The target was a DUF5615 domain-containing protein from Alphaproteobacteria. Its site was a mostly helical surface bordered by strands and loops, and the binder was a 64-residue minibinder that met it with two helices.

Target sequence: MLRLLLDECLSPTLVARAQARGVDATHVRFLGKAGYQDYNLIDIILAGEYCFVTNNARDFLKLFAEVEWHDGLVIILPQTRLAEQIVLFEAALDFVGGLDHTINRVVEVHSATDIRLSNLPPDELR

Starting binder sequence: VNPDEYIDSDLRAVEEAIEMTKAFLRQGGLSRERRRNGKMLLAYLKQLRREGRAAAKARAARQQ

Modelled complex:
């Protein structure tokens, strides 16, 4: 059900953490995407129905804002060494695992204890 | 942060990921896609382990 795709800037060791928790996951390095442009990656994300995990908020918030619907965007904001990156990612897995769905949601990980959920595109309530 | 201090902790994290991936692959009932992805990950993690071991060995040699 939940399928994660991890961005190039995140360690592939995180895939093992997701798999150990029963979460289907892979990394852009394993897709054979050498030489792909950034705009081609959004098409791959959408076609694969991936929840995308990155530490690049600016680029991917912009790209996802132009999409009518997507399967979720997880942003790990702190740029840390591997041991701390693992802690943040596992906190993100716990948070996302508690959601009933990830459609059009953005999960921002500010710390292991400060994770914020929002909608993109923003929800228009009447 | 000191890069030499990261070598041992990064290598330990990679070794843990290898063992987790092997345990994942020992499961029955994996789809062909999930098994293939696990094998690709394991191969990549083993390469990272070789690189980390080489870095640790080079650091030890400089201390002599």
């Amino acid at each position: 059900m939940l399928r994660l795709l991890l961005d190039e800037c995140l360690s592939p060791t995180l895939v093992a953490r997701a798999q150990a928790r029963g979460v289907d996951a892979t990394h852009v390095r394993f897709l054979g995407k050498a030489g792909y442009q950034d705009y081609n990656l959004i098409d791959i994300i959408l076609a694969g129905e991936y929840c995308f995990v990155t530490n690049n908020a600016r680029d991917f918030l912009k790209l996802f804002a132009e999409v009518e619907w997507h399967d979720g965007l997880v942003i790990i904001l702190p740029q840390t060494r591997l041991a701390e990156q693992i802690v943040l990612f596992e906190a993100a897995l716990d948070f996302v695992g508690g959601l009933d769905h990830t459609i059009n949601r953005v999960v921002e990980v500010h710390s292991a204890t400060d994770i914020r959920l929002s909608n993109l595109p923003p929800d228009e309530l009447r | 942060v000191n890069p030499d201090e990261y070598i041992d902790s990064d290598l330990r994290a990679v070794e843990e990921a290898i063992e987790m991936t092997k345990a994942f692959l020992r499961q029955g009932g994996l789809s062909r896609e999930r098994r293939r992805n696990g094998k690709m990950l394991l191969a990549y993690l083993k390469q990272l382990r070789r690189e980390g071991r080489a870095a640790a060995k080079a650091r030890a040699a400089r201390q002599q």

On the target, Pro12, Val15, Ala16 and Phe30 formed a nonpolar patch, and the site also included Leu82 and the basic residues Arg3, Arg17, Arg29 and Arg81. Each mutant was made from the best design so far, the incumbent, and compared with it. Nothing here was measured; all structures and effects were predicted.

## Mutant 1: R34Q

Arg34, in the binder's second helix, only grazed the target's Gly22 and Asp24. Relative to the starting design, R34Q was predicted to favor complex formation, and the mutant became the incumbent. Gln34 still brushed Asp24, while the binder's Tyr44 lost a hydrogen bond to the target's Arg29. These contacts did not explain the gain.

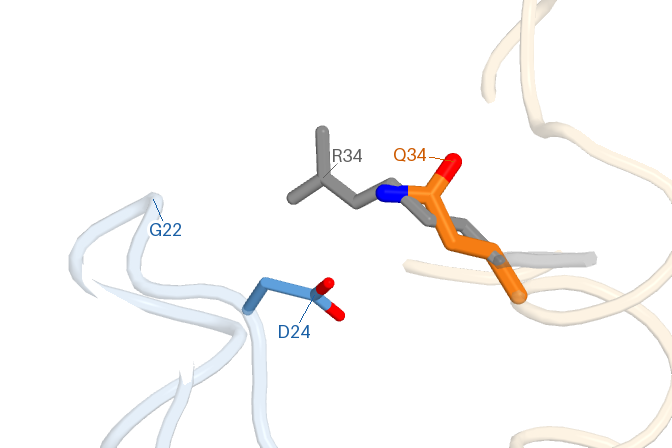
R34Q beside the target's Gly22 and Asp24, with the old side chain in gray, the new one in orange and target residues in blue. These views use one predicted model apiece and draw its polar contacts as dashes; some don't hold up in repeat predictions, and the text doesn't count them.

## Mutant 2: V14K

Val14, in the binder's first helix, lay in light contact with the target's Thr13 and Leu82. The V14K substitution severely hurt predicted binding and was discarded. The mutant could not be placed reliably on the target. A long, charged side chain probably fitted poorly in a space suited to a compact, nonpolar one.

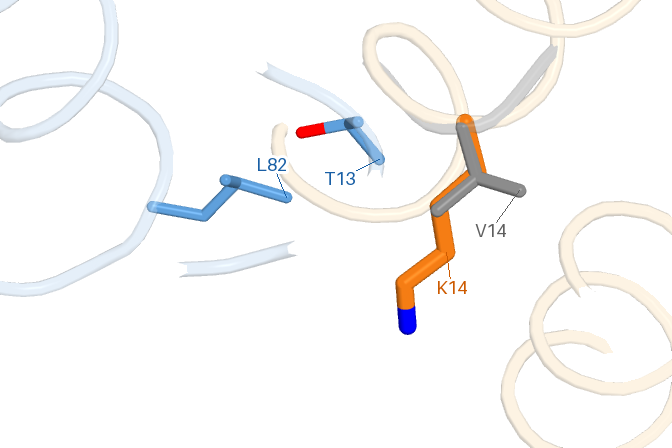
V14K with the target's Thr13 and Leu82.

## Mutant 3: L41V

From the binder's second helix, Leu41 rested against the target's Pro12, Val15, Ala16 and Phe30. The L41V mutant was expected to bind much more weakly than the incumbent and was dropped. Val41 reached only Val15 and Phe30, and the binder's Asp10 lost its packing against the target's Leu82. Valine was apparently too short to cover the patch, and new hydrogen bonds from the binder's Asn37 to the target's Thr26 and Ala25 backbone did not compensate.

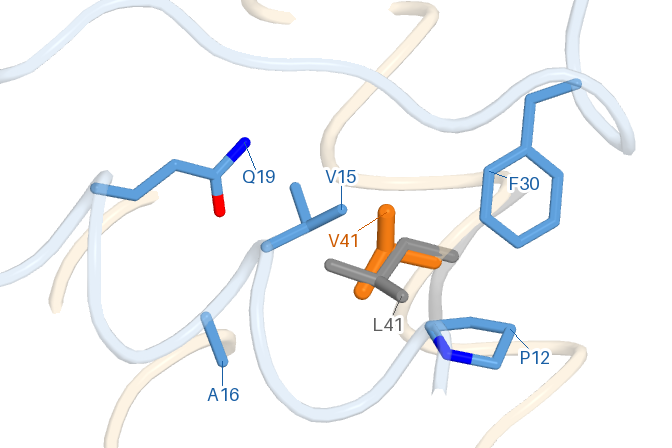
L41V with the target's Pro12, Val15, Ala16, Gln19 and Phe30.

## Mutant 4: M20D

M20D placed aspartate in the binder's first helix, where methionine had lain across the target's Ala16, Arg17 and Ala20. The computed outcome was a steep decline in binding, so Met20 stayed. No dependable arrangement of the complex emerged. A short carboxylate would be expected to lose the nonpolar packing and be costly to remove from water.

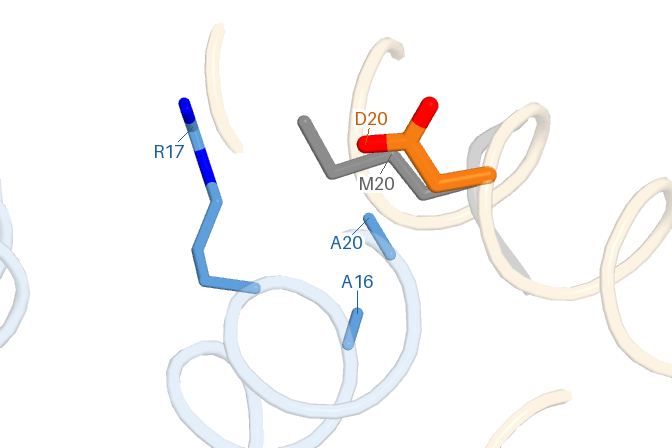
M20D with the target's Ala16, Arg17 and Ala20.

## Mutant 5: V14L

V14L enlarged the binder's Val14, which skimmed the target's Thr13 and Leu82. The substitution was predicted to disfavor complex formation and was not kept. Leu14 brushed only Thr13, although the binder's Tyr44 regained its hydrogen bond to the target's Arg29. Leucine cost less than lysine had, suggesting that extra bulk was unwelcome here and charge more so.

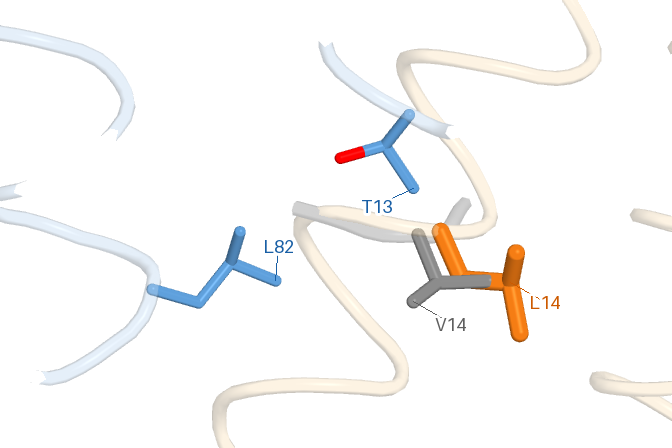
V14L with the target's Thr13 and Leu82.

## Mutant 6: E16Q

Glu16, in the binder's first helix, formed a salt bridge with the target's Arg17. The E16Q substitution greatly impaired modelled binding, and the incumbent stood. Gln16 still made a hydrogen bond to Arg17. Because glutamine has nearly the shape of glutamate, the missing negative charge was the likely cause.

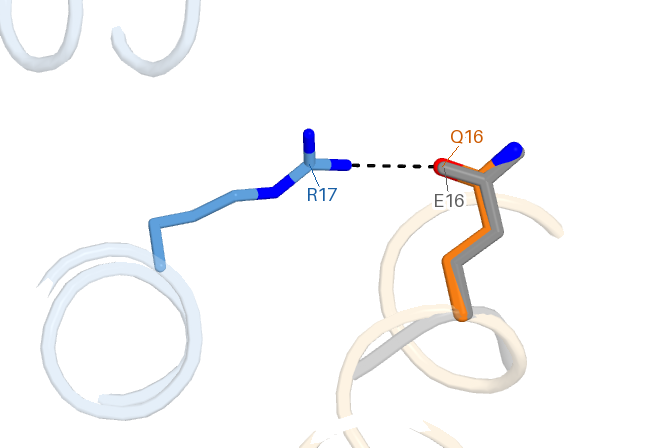
E16Q with the target's Arg17.

## Mutant 7: P3F

Pro3, near the start of the binder's first helix, had no lasting contact with the target. The P3F mutant was expected to bind more strongly than the incumbent, and the substitution was carried forward with R34Q. Phe3 had no lasting contact either, so direct packing did not account for the gain. An effect on the end of the helix was one possibility.

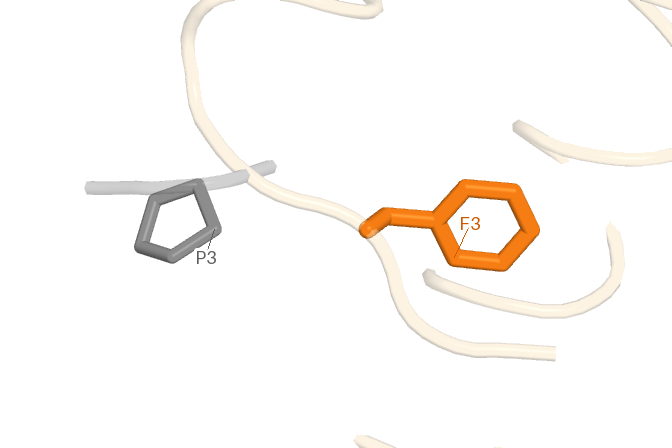
P3F, with the old binder laid onto the new pose and no target residue near enough to draw.

## Mutant 8: E33M

E33M replaced a glutamate in the binder's second helix that formed a salt bridge with the target's Arg3. The predicted result was a decline in binding, and Glu33 was retained. Met33 found no stable partner on the target, and a salt bridge that the incumbent made between its Asp10 and the target's Arg81 also disappeared. The loss of charge pairing plausibly explained the decline.

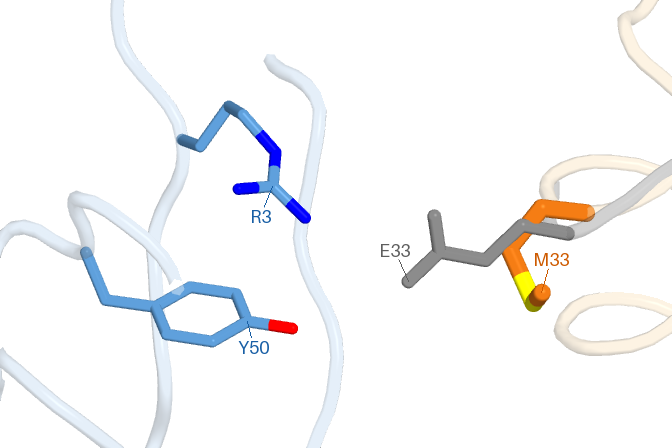
E33M with the target's Arg3 and Tyr50.

## Mutant 9: Y44F

Tyr44, in the binder's second helix, leaned on the target's Pro12, Arg29 and Phe30. Y44F was predicted to leave complex formation essentially unaffected and was not adopted. Phe44 kept the same partners, although the binder's Asp10 lost its salt bridge to the target's Arg81. The ring seemed to matter more than the hydroxyl group.

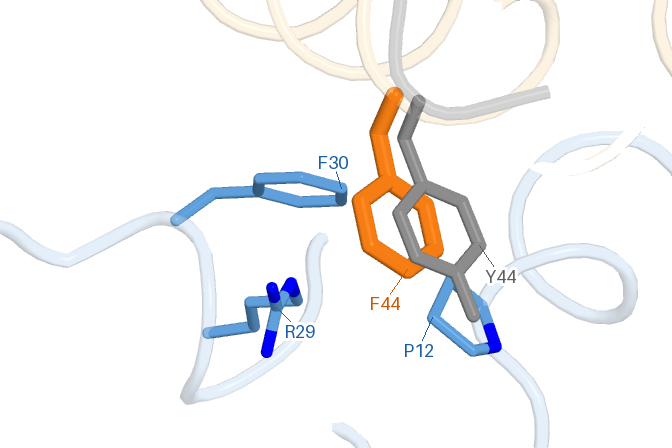
Y44F with the target's Pro12, Arg29 and Phe30.

## Mutant 10: D10F

In the incumbent's first helix, Asp10 was paired with the target's Arg81. The D10F substitution sharply reduced predicted binding and was rejected. The mutant had no trustworthy bound position from which to read contacts. Phenylalanine cannot form a salt bridge, and its bulk may also have crowded this part of the interface.

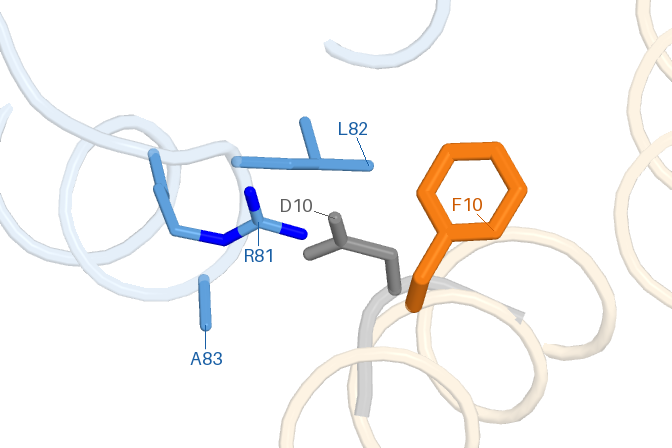
The D10F mutant laid onto the earlier design's pose, with the target's Arg81, Leu82 and Ala83.

## Mutant 11: Y6W

Tyr6, in the binder's first helix, lay against the target's Arg81. The Y6W mutant was expected to bind about as well as the incumbent, which stayed in place. Trp6 made only glancing contact with Arg81, suggesting that close packing here contributed little or that the larger ring offset its loss in some other way.

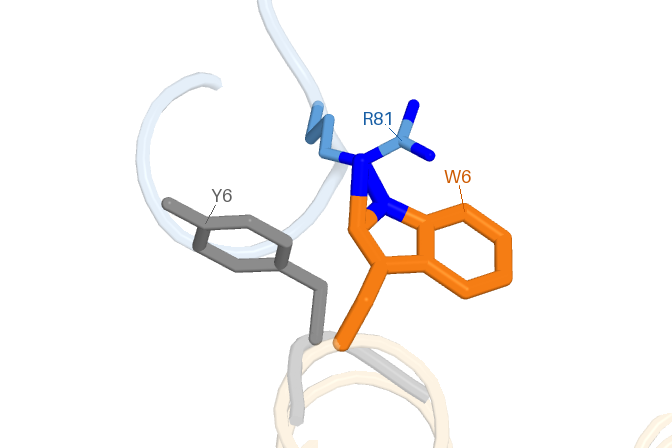
Y6W with the target's Arg81.

## Mutant 12: D10E

D10E added one methylene group to the binder's Asp10, the salt-bridge partner of the target's Arg81. The computed outcome was a large loss of binding, and aspartate was kept. Glu10 settled against the target's Leu82 and no longer paired with Arg81. Together with D10F, this suggested that the position needed a short side chain and that charge alone was insufficient.

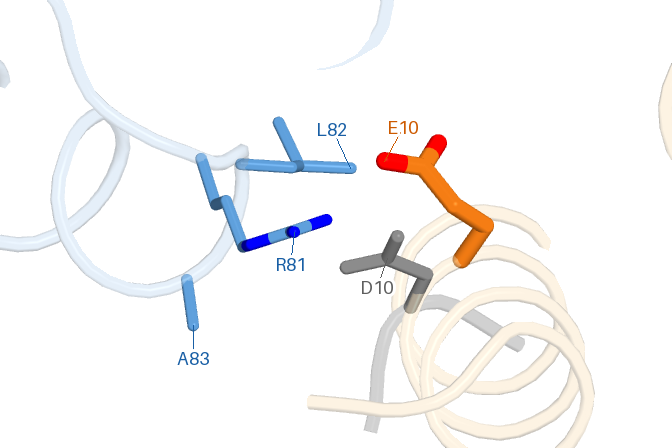
D10E with the target's Arg81, Leu82 and Ala83.

## Mutant 13: E16Q

E16Q recurred, now in a binder carrying Phe3, where Glu16 still formed its salt bridge with the target's Arg17. Relative to the incumbent, it was predicted to strongly disfavor complex formation and was again discarded. Gln16 made a hydrogen bond to Arg17 as before, supporting the inference that a neutral partner could not replace the ion pair.

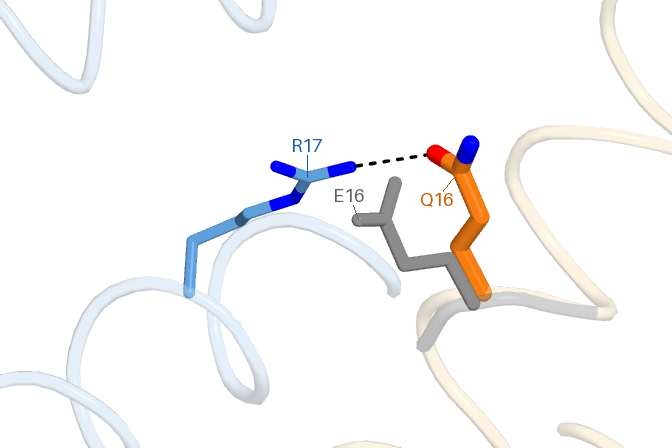
E16Q beside the target's Arg17.

## Mutant 14: G52L

Gly52, in the binder's second helix, made no persistent contact with the target. The G52L substitution helped predicted binding and joined R34Q and P3F in the incumbent. Leu52 made none either, so its contacts offered no explanation. Leucine favors helices much more than glycine does, and it may have steadied the helix bearing the binder's Leu41 and Tyr44.

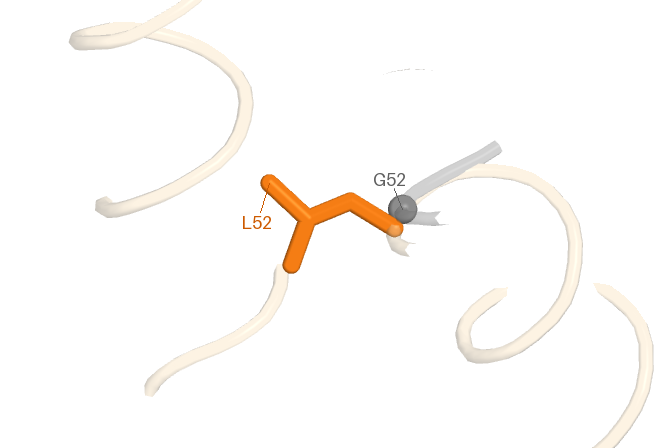
G52L, with no target residue near enough to draw.

## Mutant 15: E16K

E16K reversed the charge of the binder's Glu16, which was paired with the target's Arg17. The mutant was expected to bind far more weakly than the incumbent and was set aside. Lys16 brought a positive charge close to Arg17, presumably turning attraction into repulsion.

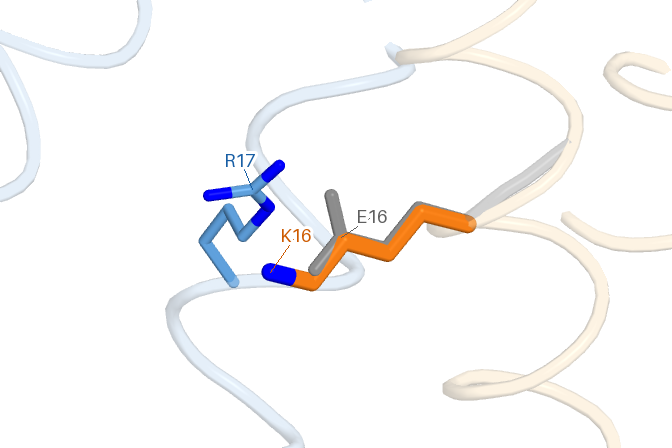
E16K with the target's Arg17.

## Mutant 16: Y44R

Y44R replaced the binder's Tyr44, whose ring now rested on the target's Pro12 and Phe30. The predicted result was a major decline in binding, so tyrosine remained. Arg44 kept only Phe30. The binder's Ala17 and Leu48 gained packing against the target's Thr13 and Pro12, respectively, but its Met20 left the target's Ala16 and Ala20, and its Arg36 lost a hydrogen bond to the Phe30 backbone. Without an aromatic ring here, the binder apparently shifted to a poorer fit.

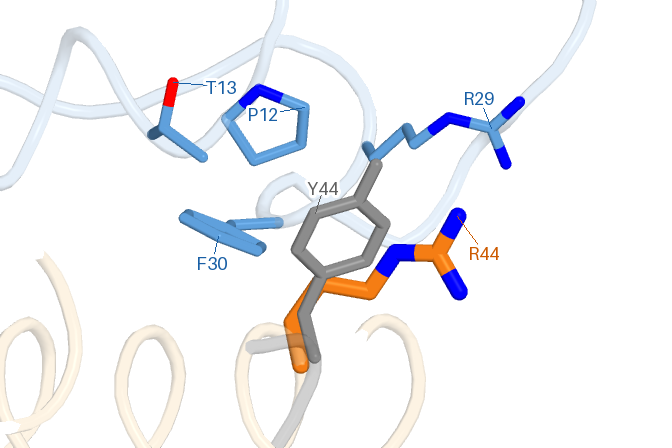
Y44R with the target's Pro12, Thr13, Arg29 and Phe30.

## Mutant 17: E16L

E16L put a nonpolar side chain in place of the binder's Glu16, the partner of the target's Arg17. It was predicted to disfavor complex formation, and the incumbent was unchanged. Leu16 scarcely met Arg17, and the binder's Ala13 lost its packing against the target's Leu82. The missing salt bridge was again the likely cause, though the contacts did not show why leucine cost less than glutamine.

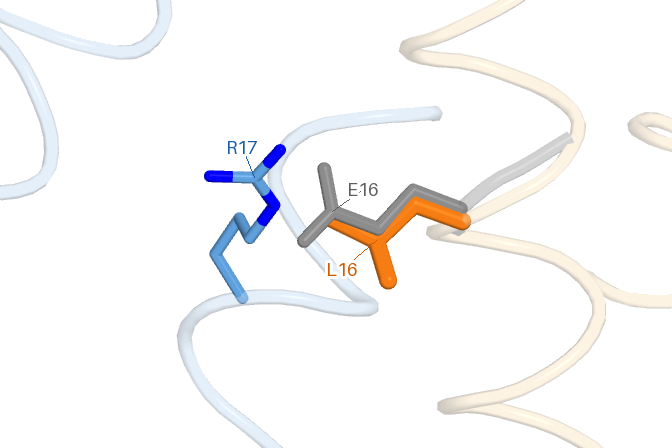
E16L with the target's Arg17.

## Mutant 18: N37S

Asn37, in the binder's second helix, both lay against the target's Thr26 and made a hydrogen bond to it. The N37S substitution hurt modelled binding and was not retained. Ser37 preserved the hydrogen bond but not the packing, and the binder's Glu33 lost its salt bridge to the target's Arg3. Serine was probably too small to keep this region snug against the target's strands.

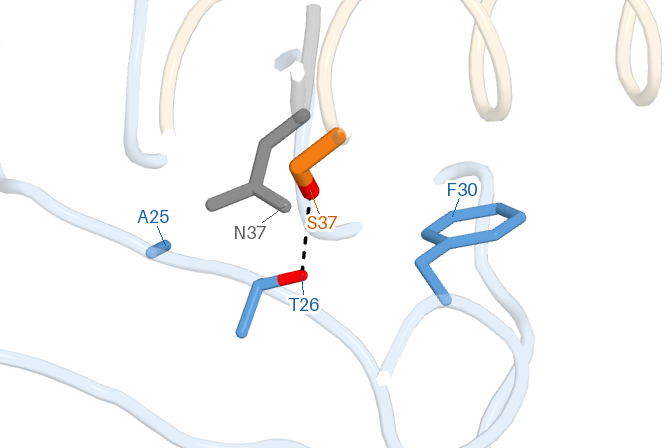
N37S with the target's Ala25, Thr26 and Phe30.

## The resulting design

The best design carried R34Q/P3F/G52L. It was predicted to bind far better than the starting design, and its interface was modelled with confidence.

Final binder sequence: VNFDEYIDSDLRAVEEAIEMTKAFLRQGGLSREQRRNGKMLLAYLKQLRRELRAAAKARAARQQ

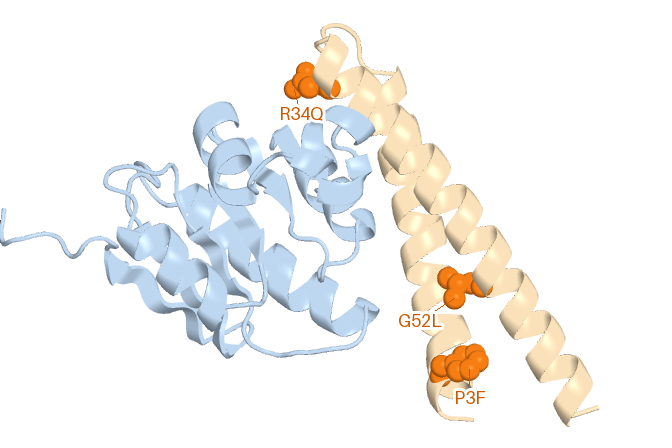
The whole final complex, with the target in pale blue, the binder in pale orange and the side chains that differ from the start as orange spheres.

The predictions favored a binder that covered the target's nonpolar surface with side chains of sufficient reach. On the binder, this meant leucine at 41 over the target's Pro12, Val15, Ala16 and Phe30, tyrosine or phenylalanine at 44 against Pro12 and Phe30, and methionine at 20 across Ala16, Arg17 and Ala20. The binder's Tyr6, where tryptophan was tolerated, added further packing, as did its Ala13, Phe24, Met40 and Leu45, which were never varied.

Around this core, the predictions favored glutamates at binder positions 16 and 33, facing the target's Arg17 and Arg3, and asparagine at 37 against its Thr26. Binder position 14 did best with compact valine. Position 10 did best with aspartate, which paired with the target's Arg81 in some models and lay against its Leu82 in the final one.

The changes to avoid in the binder were removing or reversing those negative charges, enlarging residue 10 or 14, shortening residue 37 or 41, and introducing charge at 14, 20 or 44. All the predicted gains came at positions with little or no target contact, so the favored course was to preserve the interface side chains and adjust the helices that carried them.